# Side-chain substitutions in a minibinder for cellular retinoic acid-binding protein 1

The target is cellular retinoic acid-binding protein 1.

Target sequence: MPADYNGRWEMVSNENFEDVMKALDIDFATRKIASHLHQTKVIVQNGDKFETNTLSTFRNYEVNFTVGEEFEEHTKGLDNRKVKTLVTWDGDKLVCVQKGEKENRGWKHWIEGDLLHLVRESVTQRCKGFYIFARKQDVSVQPQLHSCISSC

Starting minibinder sequence: PRLTGEQLLTIMLRVVLDVAPEYLERVAAMLNAAEGKSDREQRRAARRIYRLMPRRVQRRYRRELRRAARRQQ

Co-folded model of the target and the binder:
């Protein structure tokens, strides 16, 4: 069965991502906020088309893409750069290259059971941050971006 | 072991984010100005920020400091 990225994914761990943010010249306060924030990732997938939203109490980040189609991404609220972003399949994994000022910038996503993994890279292969997200609810893939959060 | 200046500043920022986000930009600027400073200077910056914050931030900050100190023991 091909991997199914649809769903609402709640962050359960992160490692070493402050070093990635430092490599991207993200300011001290933003790095400290992001290091301690709970993040929710909402993914809507239709074949090769993805609509992704990373939600938190600090900032939300939306990026939409079609696998295989390069686009210009503005990393607003992160390092505020414009990059040329290309996402490709490596088996069931999503592999992203972000071409711009910083070399070796990108990320990878893959699924293992109910866990969504994310690795972020910048400058060198040794600047890697790791996130793990857990599927929040059953197999329902109908996220309610504004009403689902408020029902708690 | 006591909390470092960086830990004090980090806890302050999280408290402001939770209970007084209208102060977040000002507090973030003060944190950014304290980056790379000595532990003593960072502790002083944390005290300066505390004095400028409303009572709800001050109360929550004190509570979070007690929690953090217990976790280090």

Every structure and binding verdict here comes from prediction, not measurement.

## Design 1: Asn32His

Is predicted binding lower or higher after Asn32His in the binder's second helix?

Result: Lower.

The binder's Asn32 rests against target Asp27, hydrogen bonding to it and to the backbone of target Phe28 and Ala29. With histidine, the binder cannot be placed reliably. The ring probably cannot reproduce the small amide's bonding geometry, and the starting design remains the parent sequence.

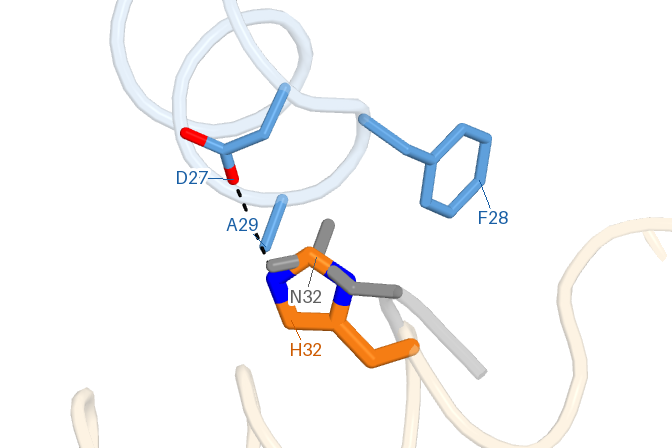
Asn32His, with the old side chain in gray, the new one in orange, and target Asp27, Phe28 and Ala29 in blue. These views use one predicted model apiece and draw its polar contacts as dashes; a bond that most other predictions lack is treated as absent in the text.

## Design 2: Asn32Asp

Does Asn32Asp improve the binder's predicted affinity?

Result: No, predicted affinity drops sharply.

Aspartate has nearly the shape of asparagine, yet no convincing complex emerges. It cannot donate hydrogen bonds as the amide does, and it would put a negative charge beside target Asp27. Either could account for the loss.

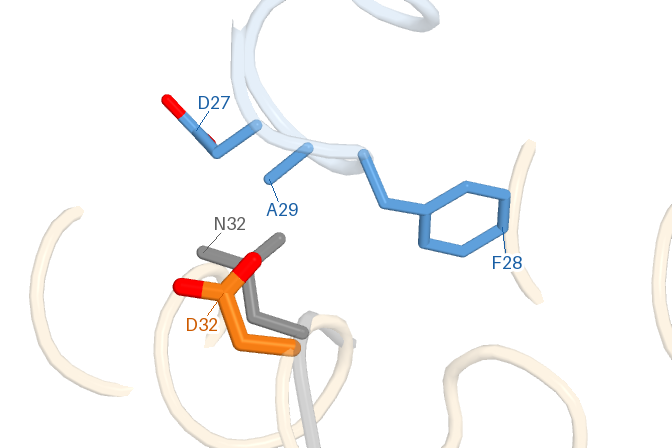
Asn32Asp overlaid on the parent's pose, beside target Asp27, Phe28 and Ala29.

## Design 3: Asn32Met

Where does the Asn32Met binder stand relative to the parent sequence?

Result: Far behind in predicted binding.

Methionine is flexible and uncharged, but it too leaves the binding mode uncertain. A hydrophobic chain seems a poor replacement for the hydrogen bonds to target Asp27 and the adjoining backbone, so the binder keeps Asn32.

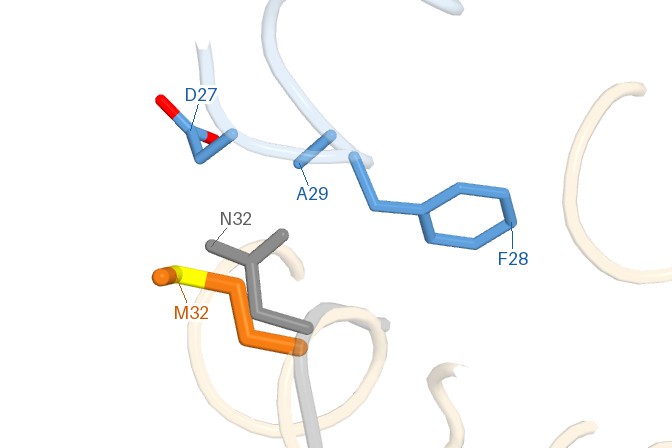
Asn32Met overlaid on the parent's pose, with target Asp27, Phe28 and Ala29.

## Design 4: Glu35Phe

Is it true that Glu35Phe, in a binder loop, leaves predicted binding unaffected?

Result: Yes, it is essentially unaffected.

The binder's Glu35 touches target Phe28 and forms a salt bridge with target Arg31. Phenylalanine keeps the first contact and gives up the second. Among other shifts, binder Glu25 gains a salt bridge with target Arg59, so gains and losses may cancel. The substitution is not kept.

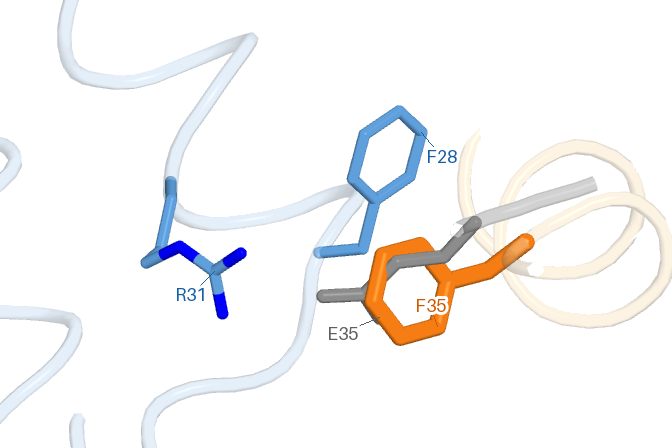
Glu35Phe beside target Phe28 and Arg31.

## Design 5: Leu13Asn

True or false: Leu13Asn, in the binder's first helix, changes predicted binding very little?

Result: False; predicted binding deteriorates.

The binder's Leu13 lies against Ala29, Lys32 and Ile33 on a target helix. Asparagine is shorter and polar, probably a poor match for that largely hydrocarbon surface, and the variant has no dependable pose. Leucine stays.

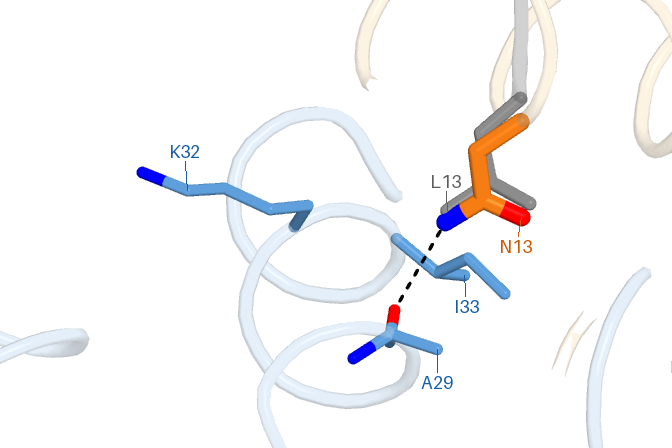
Leu13Asn with target Ala29, Lys32 and Ile33.

## Design 6: Arg14Leu

Is computed binding lower or higher after Arg14Leu in the binder's first helix?

Result: Much higher.

Both side chains lean on target His36, so the contacts alone do not explain the gain. Leucine may cover the histidine ring without the cost of drawing a charged, flexible side chain partly out of water. Arg14Leu joins the parent sequence.

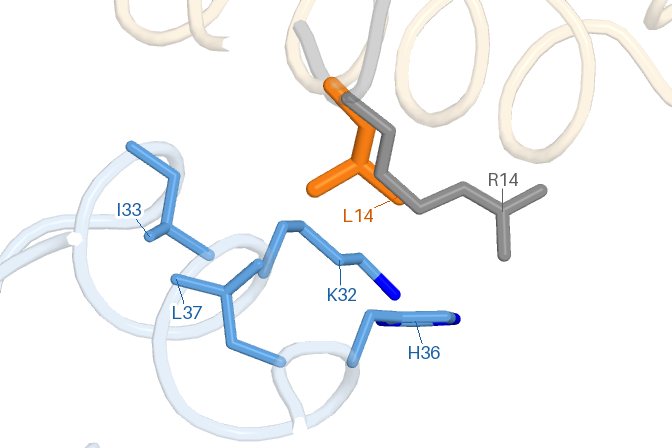
Arg14Leu with target Lys32, Ile33, His36 and Leu37.

## Design 7: Thr10Glu

Does Thr10Glu, in the binder's first helix, improve the expected affinity?

Result: No, expected affinity drops.

The binder's Thr10 sits against target Lys32 and His36. Glutamate keeps both contacts and adds a hydrogen bond to the histidine, but binder Glu6 loses its packing and salt bridge with target Lys32. The new bond may not repay that loss, and threonine stays.

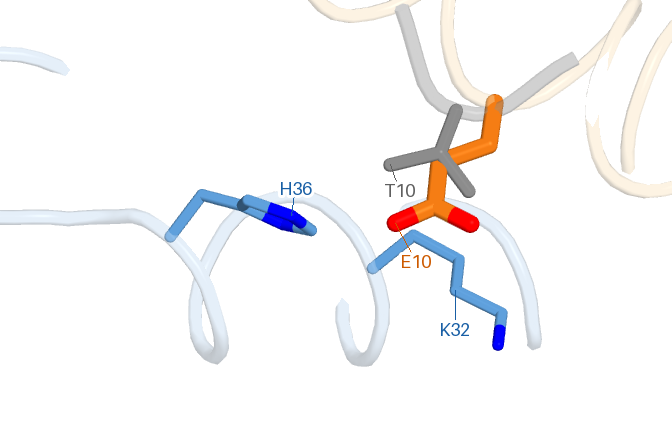
Thr10Glu next to target Lys32 and His36.

## Design 8: Thr10Trp

Where does Thr10Trp put the binder relative to the parent sequence?

Result: Behind it in modelled binding.

Tryptophan meets the same target residues as threonine, Lys32 and His36, but the binder shifts position. Contacts form elsewhere, while binder Glu6 stops packing against target Phe28 and Lys32. The large ring may force a less favorable fit, and it is not carried forward.

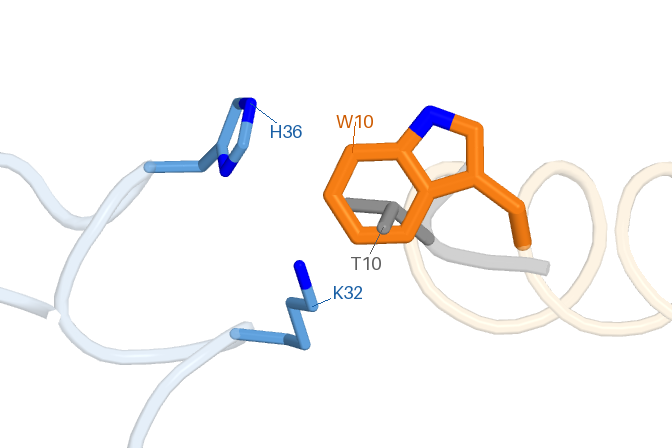
Thr10Trp next to target Lys32 and His36.

## Design 9: Leu13Arg

Is it true that Leu13Arg in the binder would leave binding unaffected?

Result: No, binding is predicted to drop steeply.

In the current parent, binder Leu13 contacts target Ala29 and Ile33. Arginine would bring a charge to this nonpolar patch, and no reliable complex is found. As with asparagine, polarity is a likely problem, so leucine remains.

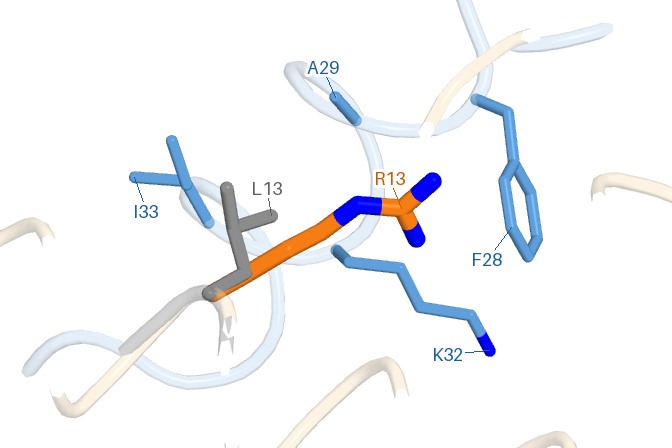
Leu13Arg overlaid on the parent's pose, with target Phe28, Ala29, Lys32 and Ile33.

## Design 10: Asn32Val

True or false: compared with the parent sequence, Asn32Val changes predicted binding very little?

Result: False; predicted binding deteriorates greatly.

Valine still touches target Asp27, but the hydrogen bonds to that residue and to the backbone of target Phe28 and Ala29 disappear. Filling the space is apparently not enough, and the binder again keeps Asn32.

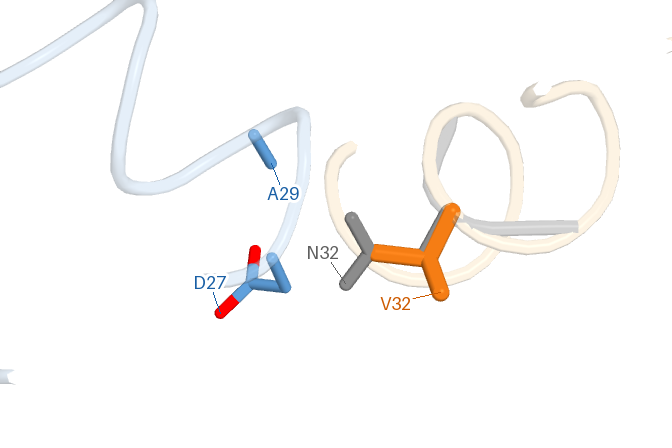
Asn32Val near target Asp27 and Ala29, with the parent overlaid on the new pose.

## Design 11: Ala28Met

Is predicted binding lower or higher after Ala28Met in the binder's second helix?

Result: Higher.

The binder's Ala28 only grazes target Ala29. Methionine reaches target Ala29, Thr30 and Ile33 on the helix, as well as Phe58 in a loop. Its flexible, nonpolar chain plausibly fills space that alanine leaves empty. Ala28Met joins Arg14Leu in the parent sequence.

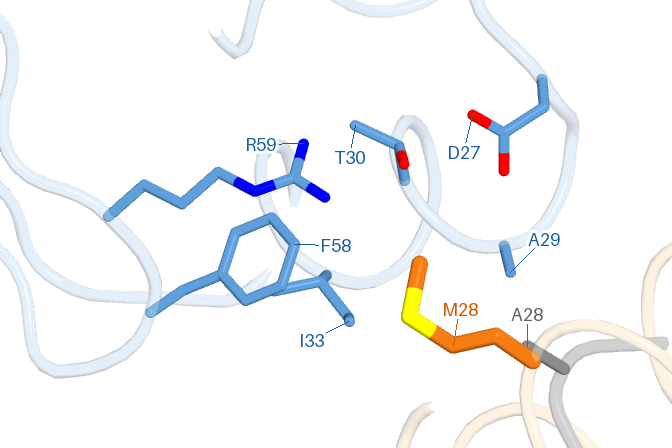
Ala28Met among target Asp27, Ala29, Thr30, Ile33, Phe58 and Arg59.

## Design 12: Leu31Phe

Does Leu31Phe, in the binder's second helix, improve computed affinity?

Result: No, computed affinity is steady.

The binder's Leu31 contacts target Phe28 and Ala29. Phenylalanine keeps both and extends to target Lys32, but the added contact seems to bring no net benefit. The parent sequence is unchanged.

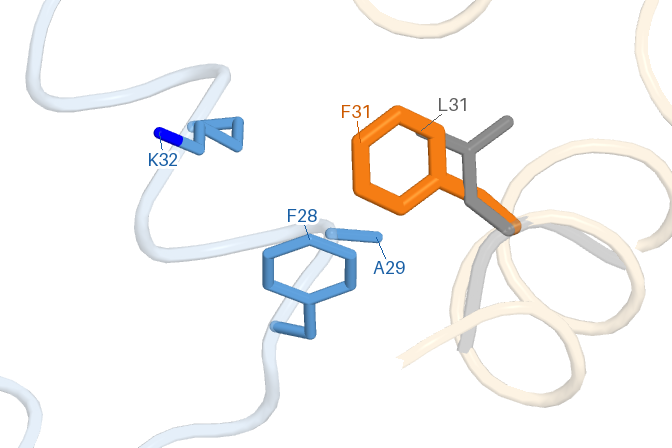
Leu31Phe near target Phe28, Ala29 and Lys32, with the parent overlaid on the new pose.

## Design 13: Met28Lys

Where does the Met28Lys binder stand against the parent sequence?

Result: Behind it in predicted binding.

Lysine retains methionine's contact with target Ala29 but loses Thr30, Ile33 and Phe58, and its positive charge lands near target Arg59. Lost packing and repulsion probably both contribute, so methionine stays.

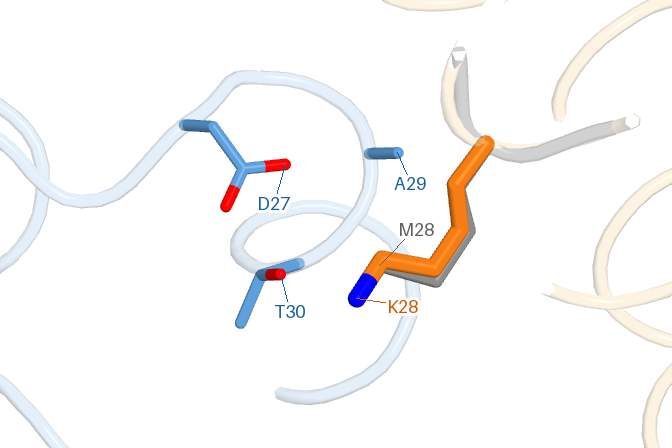
Met28Lys near target Asp27, Ala29 and Thr30, with the parent overlaid on the new pose.

## Design 14: Leu13Phe

Is it true that Leu13Phe in the binder makes no difference to binding?

Result: No, modelled binding falls a long way.

Phenylalanine keeps leucine's contacts with target Ala29 and Ile33 and adds Phe58. However, binder Leu14 loses target His36, and binder Met28 loses target Thr30. The ring may disturb its neighbors' fit, suggesting that size matters here as well as hydrophobicity. Leucine is retained.

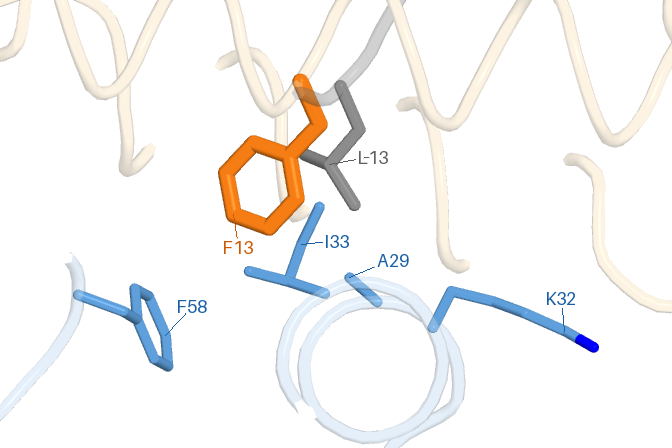
Leu13Phe with target Ala29, Lys32, Ile33 and Phe58.

## Design 15: Leu17Lys

True or false: Leu17Lys, in the binder's first helix, changes predicted binding very little?

Result: True.

The binder's Leu17 rests on target loop residues Leu37 and Phe58. Lysine instead lies along target Ile33, Thr57 and Phe58 and hydrogen bonds to Thr57. Its hydrocarbon stem and polar tip may together compensate for the leucine, but it is not adopted.

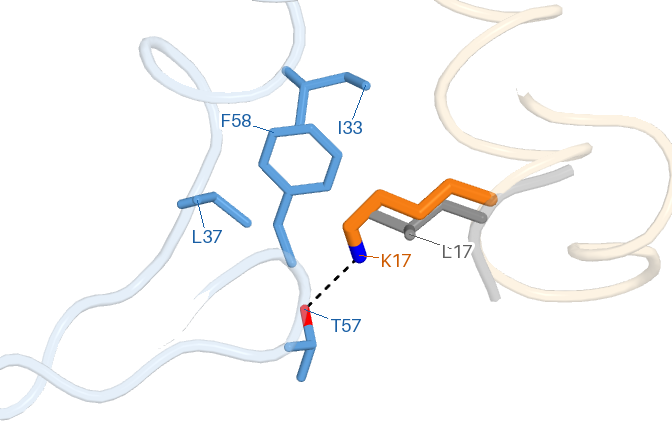
Leu17Lys with target Ile33, Leu37, Thr57 and Phe58.

## Design 16: Leu31Ala

Is expected binding lower or higher after Leu31Ala in the binder?

Result: Higher.

Alanine keeps the contact with target Phe28 and gives up Ala29. Binder Leu9 now meets target Phe28, while binder Glu6 no longer sits near the like charge of target Glu18 or packs against target Lys32. A small side chain may let the surfaces settle together better than leucine or phenylalanine does. Leu31Ala enters the parent sequence.

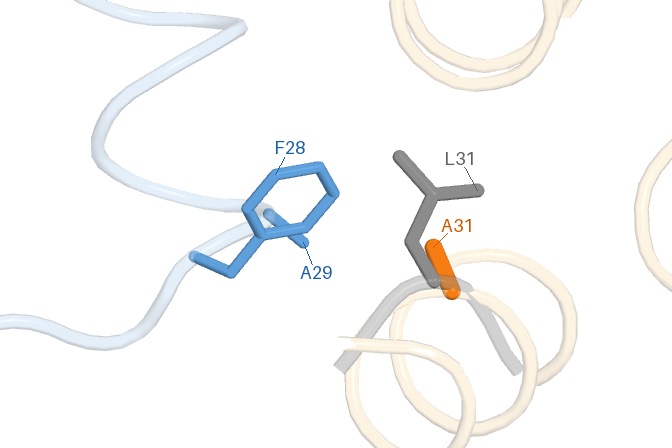
Leu31Ala beside target Phe28 and Ala29.

## Design 17: Leu17Arg

Does Leu17Arg improve the binder's predicted affinity?

Result: No, predicted affinity drops.

Arginine gives up leucine's packing against target Leu37 and Phe58, and only brushes Ile33, Leu37 and Thr57. Since lysine is tolerated in the previous parent, charge alone is an unlikely cause; arginine's broad tip may simply fit less well. Leucine stays.

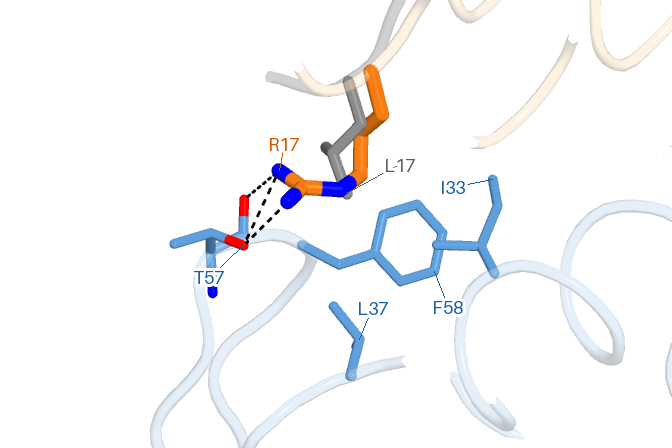
Leu17Arg with target Ile33, Leu37, Thr57 and Phe58.

## Design 18: Met28Arg

Where does Met28Arg leave the binder relative to the parent sequence?

Result: Behind it in computed binding.

Arginine keeps contact with target Ala29 and Ile33, and forms a salt bridge with Asp27 and a hydrogen bond to Thr30. Like lysine, though, it loses target Phe58 and brings a positive charge near target Arg59. Those costs appear to outweigh the new polar bonds, and methionine remains.

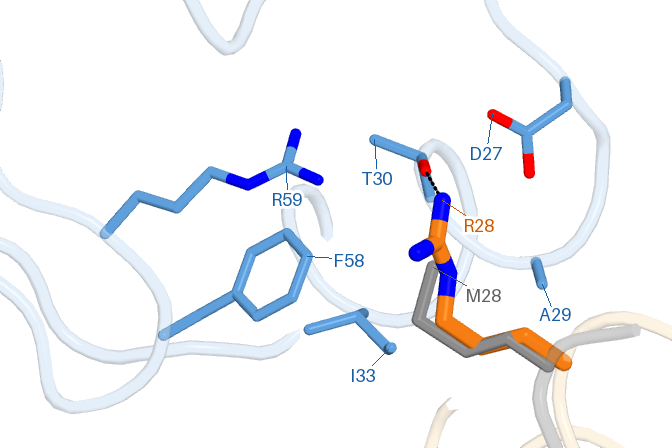
Met28Arg among target Asp27, Ala29, Thr30, Ile33, Phe58 and Arg59.

## What this target wants from a binder

The best design carries Arg14Leu + Ala28Met + Leu31Ala. It is predicted to bind far better than the start, and its interface is modelled with confidence.

Final sequence: PRLTGEQLLTIMLLVVLDVAPEYLERVMAMANAAEGKSDREQRRAARRIYRLMPRRVQRRYRRELRRAARRQQ

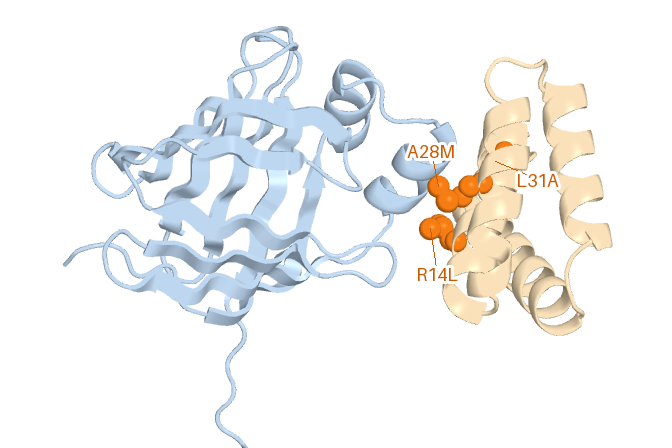
The final complex, with the target in pale blue, the binder in pale orange and the side chains changed from the start as orange spheres.

The predictions favor a precise polar anchor beside well-fitted hydrophobic side chains. The anchor is binder Asn32, which hydrogen bonds to target Asp27 and the backbone of Phe28 and Ala29. Histidine, aspartate, methionine and valine all fall short of it.

Along the target helix, the preferred binder residues are Leu13 against target Ala29 and Ile33, Leu14 against target His36, and Met28 bridging the helix and target Phe58. Binder position 17 accepts leucine or lysine, both of which reach that same phenylalanine. Smaller side chains do best at binder positions 10 and 31, with threonine and alanine respectively. Binder Glu6 and Glu35 form salt bridges with target Lys32 and Arg31, though the latter bridge appears dispensable.

The predictions argue against polar or aromatic replacements at binder position 13, positive charge at 28, arginine at 14 or 17, and glutamate or tryptophan at 10. An added contact is no guarantee of better predicted binding, so each substitution should also be judged by what it displaces.